Client: One histidine on this target touches three consecutive residues of my starting minibinder. The target is an SCP domain-containing protein from the Terrabacteria group.

Target sequence: MLAQVVVLTNREREKAGLAPLGVDPMLCAAADAHSRDMAARDFFAHTSPDGRTVSDRVTALGYRYSRVAENIAAGQTTAEEVVTGWMNSPGHRANILIPQLRQIGVGHATGGEYGTYWTQVFGTQL

Starting binder: RRRRRRPLFLSSVLIERRRNPDGRLRIRVRERAEIRAGDVRVVVERVAVIDGGRLTVRTRADIFRQ

Predicted structure:
Amino acid sequence: MLAQVVVLTNREREKAGLAPLGVDPMLCAAADAHSRDMAARDFFAHTSPDGRTVSDRVTALGYRYSRVAENIAAGQTTAEEVVTGWMNSPGHRANILIPQLRQIGVGHATGGEYGTYWTQVFGTQL
Amino acid sequence: RRRRRRPLFLSSVLIERRRNPDGRLRIRVRERAEIRAGDVRVVVERVAVIDGGRLTVRTRADIFRQ
Repeated sequence: MLAQVVVLTNREREKAGLAPLGVDPMLCAAADAHSRDMAARDFFAHTSPDGRTVSDRVTALGYRYSRVAENIAAGQTTAEEVVTGWMNSPGHRANILIPQLRQIGVGHATGGEYGTYWTQVFGTQL
Repeated sequence: RRRRRRPLFLSSVLIERRRNPDGRLRIRVRERAEIRAGDVRVVVERVAVIDGGRLTVRTRADIFRQ
């Protein structure tokens, strides 16, 4: 399921003439932790209830960046549904298609009010 | 044709940071939330830039019928 999110995301980038993103374990750990947190504490936001942002999550894992982006989603049940949803939303599509991105991490968790939570974290490492 | 009747929630953030040639930090944050409820879609976007101690913020909200 998570590998399919990466494949589908890179397919959309290829269609736009962009280089594929490489999977980064720090970004995956950040995305996984955030998805699990949203499900466990039943919230939907980039900023966690304790005030942590995507910047905090990736830098705590050692990822130093010039650019980081995050897409989140709740309620979708398949990788195809979630990637299609992001691509049909101009702001989320814009994140996926940033030419300068080099790495991606993905996370997914079940639970909470909406049943599923998905996180994509993208980066351009320093 | 299937209409999306269940609530779908999407949110995105972009953070860009770099140092200016004089060493001062420039940070740009774009946040965008999209909520679909029935045939209505609400989009809220905020862009904040911190550059050399200067903060600028723009916010917009749009409502679309689907």

Consultant: That is the target's H92, beside binder residues 10 to 12. The binder's first strand pairs through its backbone with the target strand running from S66 to A74, while its second strand reaches the region around S89 to N95. All the structures and binding effects here are computed, not measured in a laboratory.

Client: Binder F9 lies against target F44 and Y114, and binder E16 forms a salt bridge with target R67. Does F9Y+E16M strengthen binding?

Consultant: No, predicted binding stays about the same, so I keep the starting design. Y9 retains both aromatic neighbours. M16 still touches R67 without the charge pairing, which suggests the salt bridge contributes little.

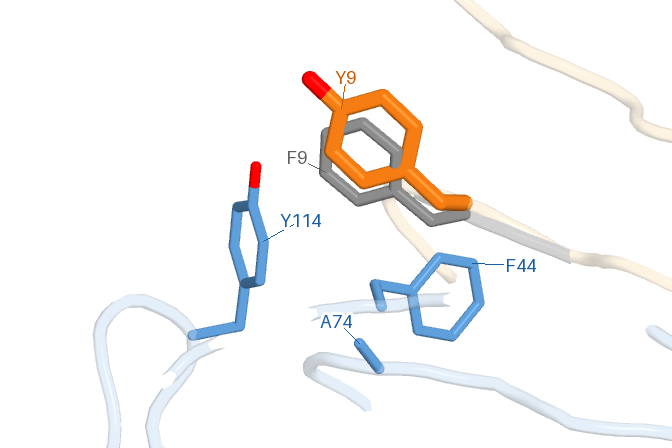
F9Y beside target F44, A74 and Y114, with the old side chain gray, the new one orange and target residues blue. The close-ups each come from a single predicted structure, whose polar contacts are dashed; the text follows the consensus of the predictions, so the two can differ.

Client: Binder L10 touches only target H92. V13 contacts target H46 and E70, with backbone hydrogen bonds to E70 and N95. Is L10Y+V13I something I'd regret ordering?

Consultant: No, it improves predicted binding and becomes the best design so far. Y10 reaches target A73, Q76, G85 and W86 as well as H92, and hydrogen-bonds to Q76. I13 adds a backbone bond to H46, and binder R36 now bonds to the backbone of target G85 and N88. A larger ring with a polar tip plausibly fills space that leucine leaves open, though neither substitution is tested alone.

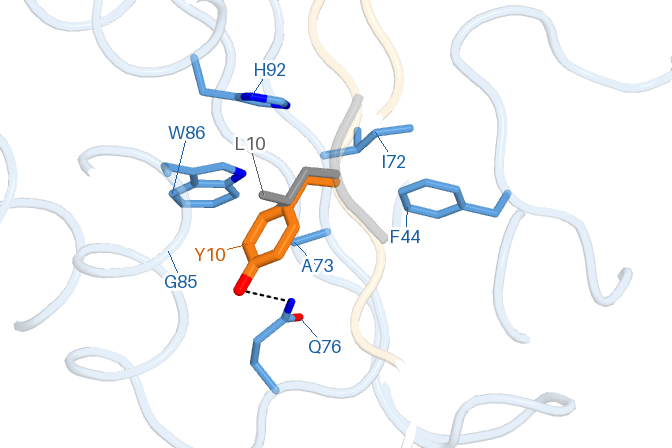
L10Y among target A73, Q76, G85, W86 and H92.

Client: Binder S11 sits among target F44, H46 and I72 and hydrogen-bonds to H46, while L14 touches target R67 and I98. Can you tell me whether S11Q+L14I damages the interface?

Consultant: Yes, binding likely suffers, and I leave both out. The prediction gives no reliable placement for the binder, so there are no new contacts to read. Glutamine may be too long for serine's enclosed spot, but the branched isoleucine could also be responsible.

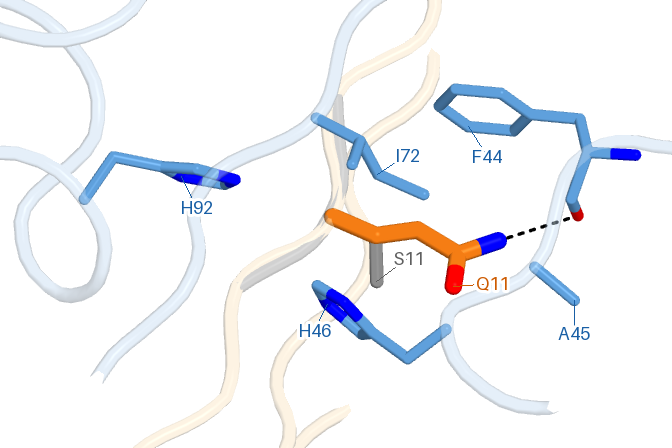
S11Q with target F44, H46, I72 and H92.

Client: Back to binder F9, against target F44, A74 and Y114, and E16, paired with target R67. Does F9R+E16Q strengthen binding?

Consultant: No, computed binding is about level, and neither is kept. R9 touches F44 and Y114 and hydrogen-bonds to Y114, so its long side chain may stand in for the ring. Q16 stays against R67, again giving up the salt bridge at no evident cost.

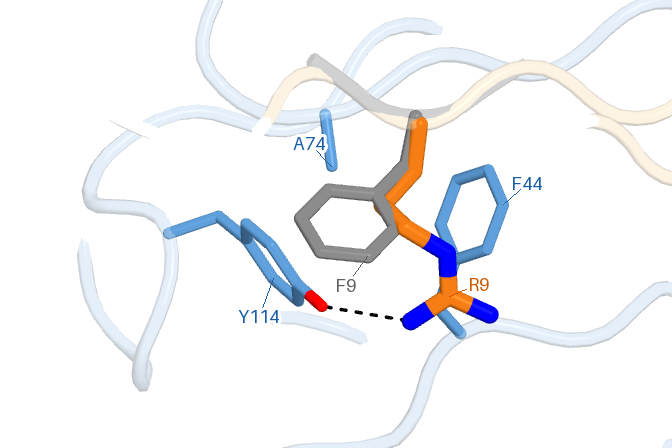
F9R beside target F44, A74 and Y114.

Client: Besides E16 and its bridge to target R67, the binder has E31, on its second strand, touching target H46. Would I regret ordering E16T+E31G?

Consultant: Not really; predicted binding is essentially unchanged, as is the best design so far. T16 still meets R67. G31 has no lasting contact with the target, and binder I13 loses its backbone bond to H46. Those interactions appear dispensable.

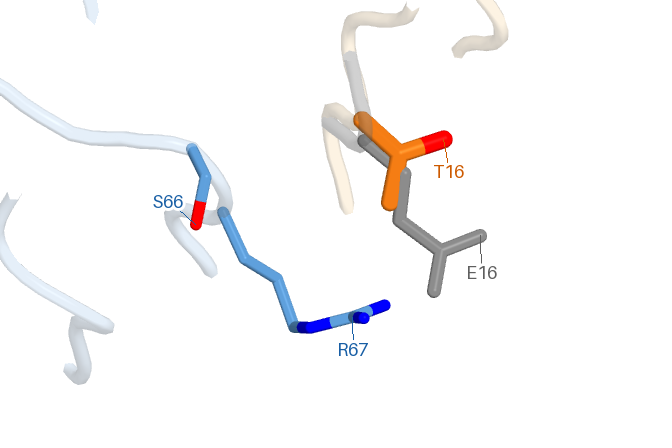
E16T beside target S66 and R67.

Client: Binder S11 hydrogen-bonds to target H46 through its side chain. R17 rests on target Y65 and pairs with the S66 backbone. Does S11A+R17L damage the interface?

Consultant: No, binding likely holds, though without a gain to carry forward. A11 loses the hydroxyl's bond but keeps the backbone bonds to target H46, I72 and H92, and L17 preserves both of arginine's contacts. Small size seems to matter more than the hydroxyl at position 11.

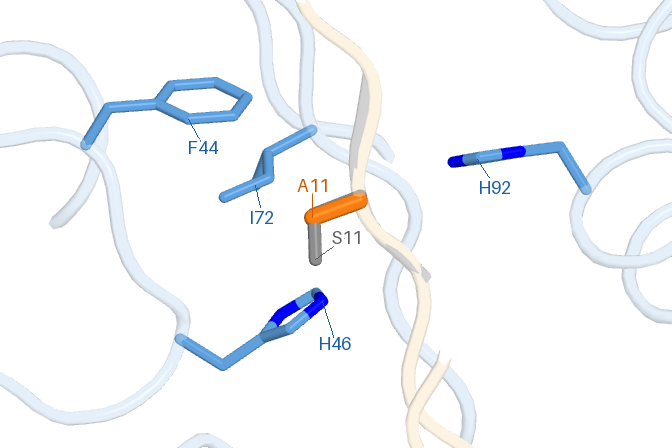
S11A among target F44, H46, I72 and H92.

Client: Binder R32 hydrogen-bonds to target S89 and leans on P90. Binder I50, on the third strand, makes no consistent target contact. Does R32S+I50L strengthen binding?

Consultant: Yes, predicted binding is much stronger, making this the best design so far. S32 only grazes target G91 and H92, L50 stays off the target, and binder I13 and R30 each lose a hydrogen bond. The contacts don't explain the gain. Shedding a bulky residue may ease the fit, or leucine may help the binder's own fold.

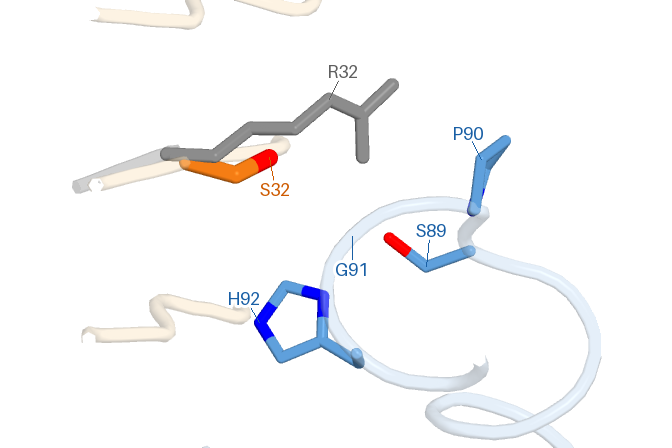
R32S near target S89, P90, G91 and H92.

Client: Now binder S32 brushes target G91 and H92, while R36 bonds to the backbone of target G85 and N88. Is S32N+R36K an order I'd regret?

Consultant: Probably; predicted binding gets worse, so both are dropped. N32 settles against G91, but K36 makes no persistent target contact. Arginine's broad guanidinium group can bridge backbone carbonyls more readily than lysine's single amine, which may explain the loss, although the larger residue at 32 could contribute.

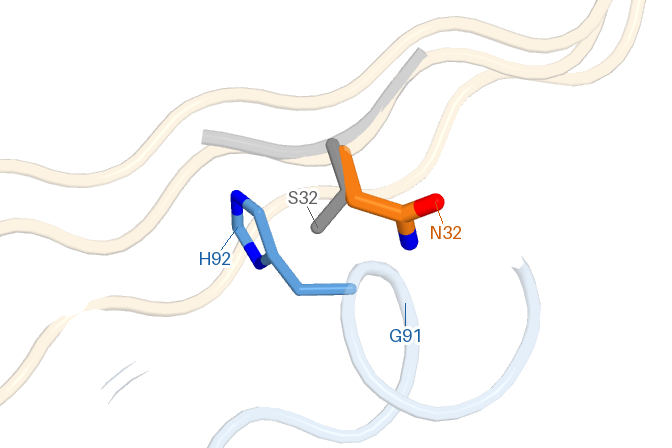
S32N beside target G91 and H92.

Client: Binder Y10 spans target A73, Q76, G85, W86 and H92. S12 touches H92 and bonds through its backbone to target H46 and H92. Can you tell me whether Y10H+S12H damages the interface?

Consultant: Yes, binding likely suffers badly, and I keep neither. H10 still bonds to Q76 but loses A73, while H12 adds contacts with target N71 and G91. Binder R6 loses its links to target G75 and E81, and R36 its bond to G85. A smaller ring at 10, crowding at 12, or both may shift the binder.

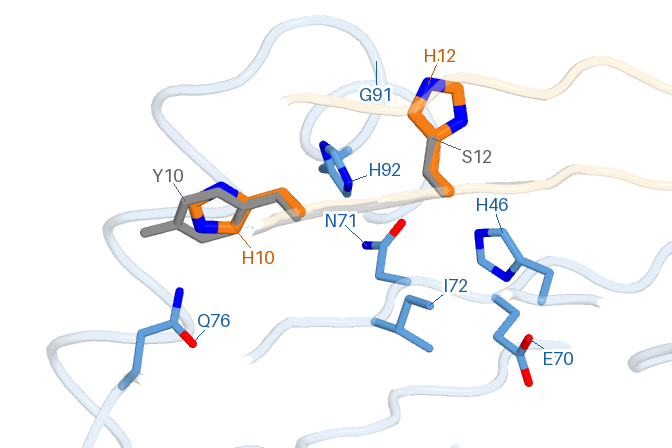
Y10H+S12H with target H46, N71, Q76, G91 and H92.

Client: Binder R6, in a loop, bonds to the backbone of target G75 and forms a salt bridge with E81. L14 lies on target R67, A69 and I98. Does R6M+L14K strengthen binding?

Consultant: No, it is predicted to be much weaker and is set aside. M6 no longer holds on to the target. K14 retains A69 and I98 but loses R67. Losing the salt bridge could hurt, as could placing a positive charge on a nonpolar patch near that arginine.

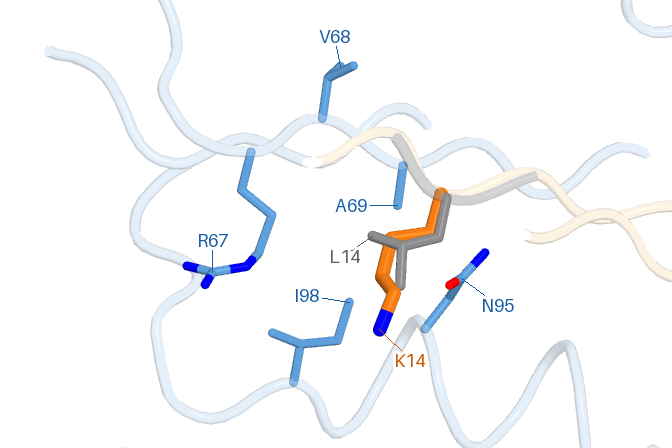
L14K near target R67, A69 and I98.

Client: Take binder S32 again, lightly against target G91 and H92, and R36, bonded to target G85 and N88. Would I regret S32R+R36E?

Consultant: Probably; computed binding gets far worse, so neither stays. R32 only skims target S89 to H92, and E36 finds no stable partner. Glutamate cannot donate hydrogen bonds to backbone carbonyls. This variant also undoes part of the successful R32S+I50L pair, so either substitution could be costly.

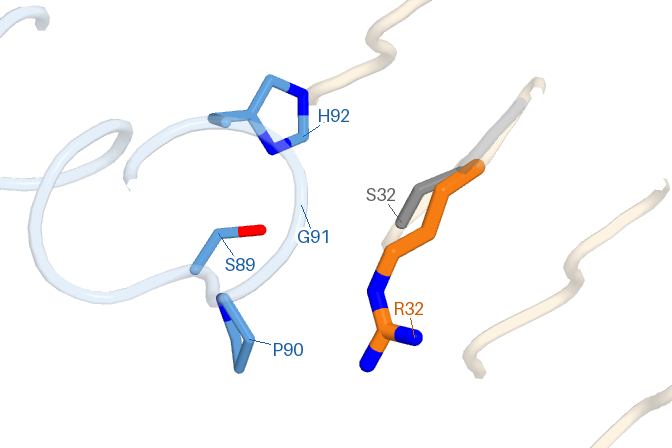
S32R near target S89, P90, G91 and H92.

Client: Binder Y10 bonds to target Q76 and lies against W86 and its neighbours, while R17 contacts target Y65 and S66. Does Y10H+R17A damage the interface?

Consultant: Yes, binding likely suffers severely, and the variant is discarded. No trustworthy bound arrangement emerges. Both variants containing H10 fare very poorly, which suggests histidine cannot fill tyrosine's place, although each carries a second substitution.

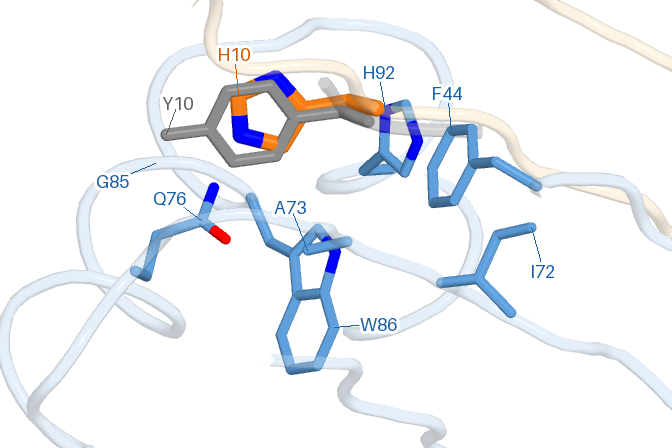
Y10H among target A73, Q76, G85, W86 and H92.

Client: Binder R17 touches target Y65 and makes a backbone bond with S66. V40, on the binder's third strand, has no regular target contact. Does R17P+V40L strengthen binding?

Consultant: Yes, it strengthens predicted binding and is now the best design so far. P17 keeps the Y65 contact but loses the S66 bond, as expected for a residue without a backbone NH. L40 remains clear of the target. The contacts offer no explanation; proline may stiffen the end of the paired stretch, or leucine may steady the fold.

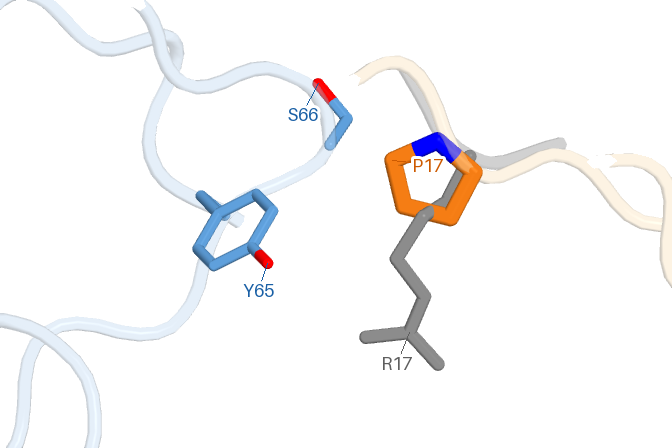
R17P beside target Y65 and S66.

Client: Binder F9 meets target F44, A74 and Y114, and R36 touches target G85 and bonds to its backbone. Is F9L+R36Y something I'd regret ordering?

Consultant: Probably; predicted binding falls sharply, so I pass on it. L9 keeps all of phenylalanine's partners, whereas Y36 fails to engage the target, and binder R6 loses its salt bridge with target E81. Since position 9 tolerates other substitutions, I suspect the loss of R36 more.

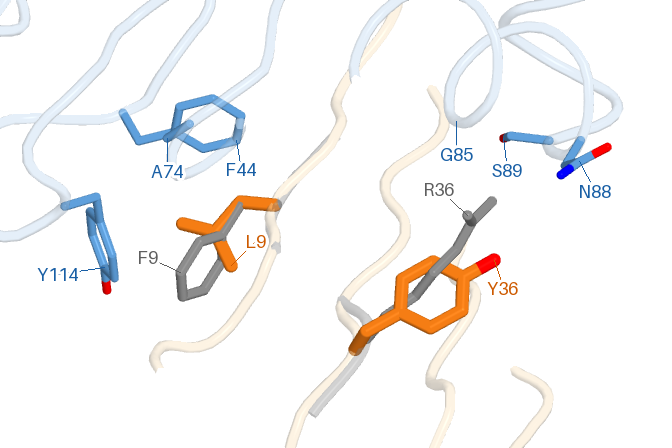
F9L+R36Y with target F44, A74, G85, N88 and Y114.

Client: Consider binder R6, linked to target G75 and E81, and L14, on target R67, A69 and I98. Can you tell me whether R6M+L14Q damages the interface?

Consultant: Yes, binding likely suffers heavily, and neither goes forward. M6 merely brushes target E113 and Y114, Q14 loses R67, and binder R30 loses its bond to target N95. Glutamine is uncharged, so charge at 14 cannot explain both R6M variants. A polar side chain there, the missing R6, or both could.

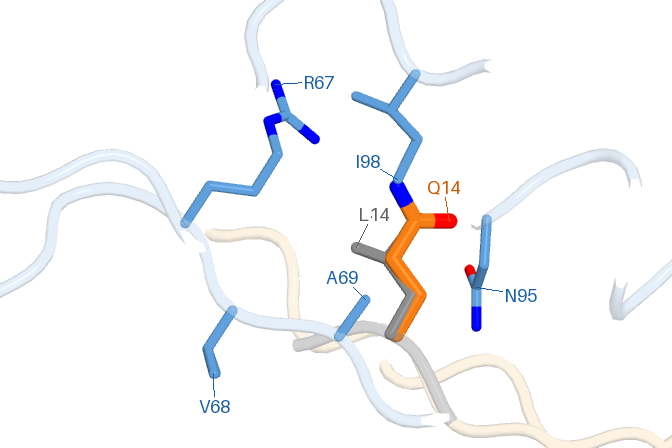
L14Q near target R67, A69, N95 and I98.

Client: Binder I13 lies against target H46 and E70, with backbone bonds to E70 and N95, and E16 pairs with target R67. Does I13N+E16L strengthen binding?

Consultant: No, predicted binding is far weaker, with no dependable placement of the binder, so it is dropped. Position 16 accepts several replacements, which points toward N13. Asparagine is more polar and favors strands less than isoleucine, so it may unsettle the backbone pairing.

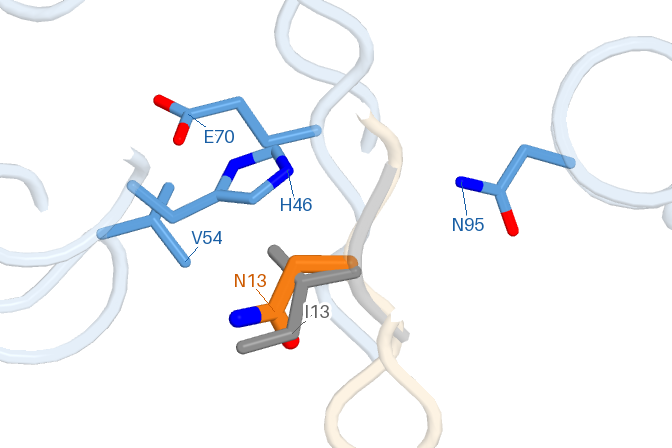
I13N among target H46, V54, E70 and N95.

Client: Binder E16 has its salt bridge to target R67, and E34 hydrogen-bonds to target S89. Would I regret ordering E16W+E34D?

Consultant: No, it improves predicted binding, and both substitutions are kept. W16 lies against R67, where its broad ring could favor a cation–π interaction. The shorter D34 retains the S89 hydrogen bond and also fits against that serine. Either could account for the gain.

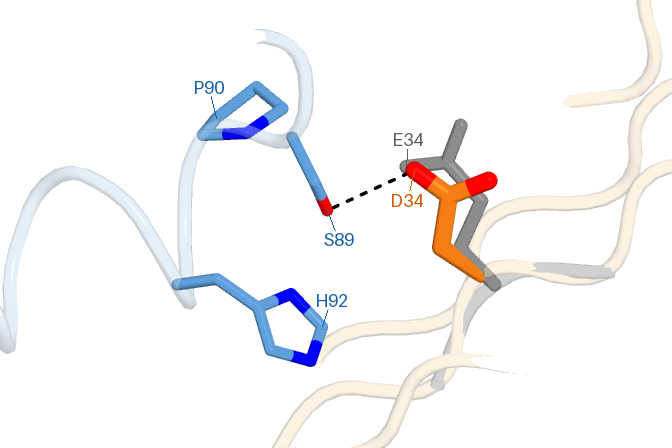
E34D beside target S89, P90 and H92.

Client: Which design is best overall?

Consultant: That one, carrying L10Y+V13I+E16W+R17P+R32S+E34D+V40L+I50L. Its interface is modelled with confidence, and it is predicted to bind far better than the starting design.

Final binder: RRRRRRPLFYSSILIWPRRNPDGRLRIRVRESADIRAGDLRVVVERVAVLDGGRLTVRTRADIFRQ

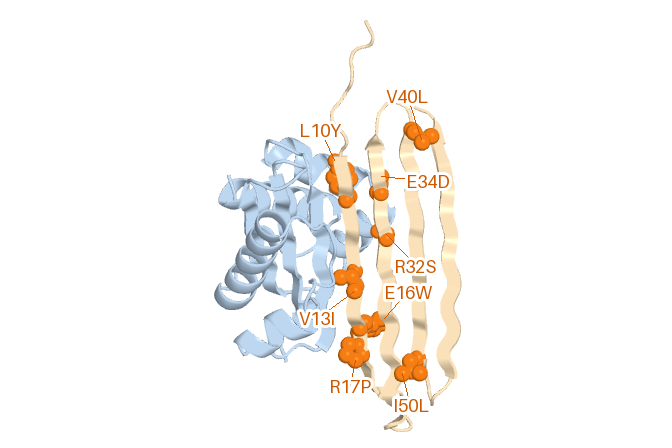
The final complex, with the target pale blue, the binder pale orange and side chains that differ from the start as orange spheres.

Client: What does this target want from a binder?

Consultant: The predictions favor a strand paired with the backbone of target V68, E70, I72 and A74. Along that binder strand they favor tyrosine at 10 against target W86 and H92, small residues at 11 and 12, a branched nonpolar residue at 13, and leucine at 14 on target A69 and I98. Positions 9 and 16 are more forgiving, and the best design has tryptophan at 16 and proline at 17.

Elsewhere on the binder, they favor serine at 32, aspartate at 34 toward target S89, arginine at 36 toward the backbone of target G85, and keeping R6. Because the substitutions come in pairs, each preference is an inference. With that caveat, the predictions argue against histidine at 10, bulk at 11, 12 or 32, polar residues at 13 or 14, and replacing R36.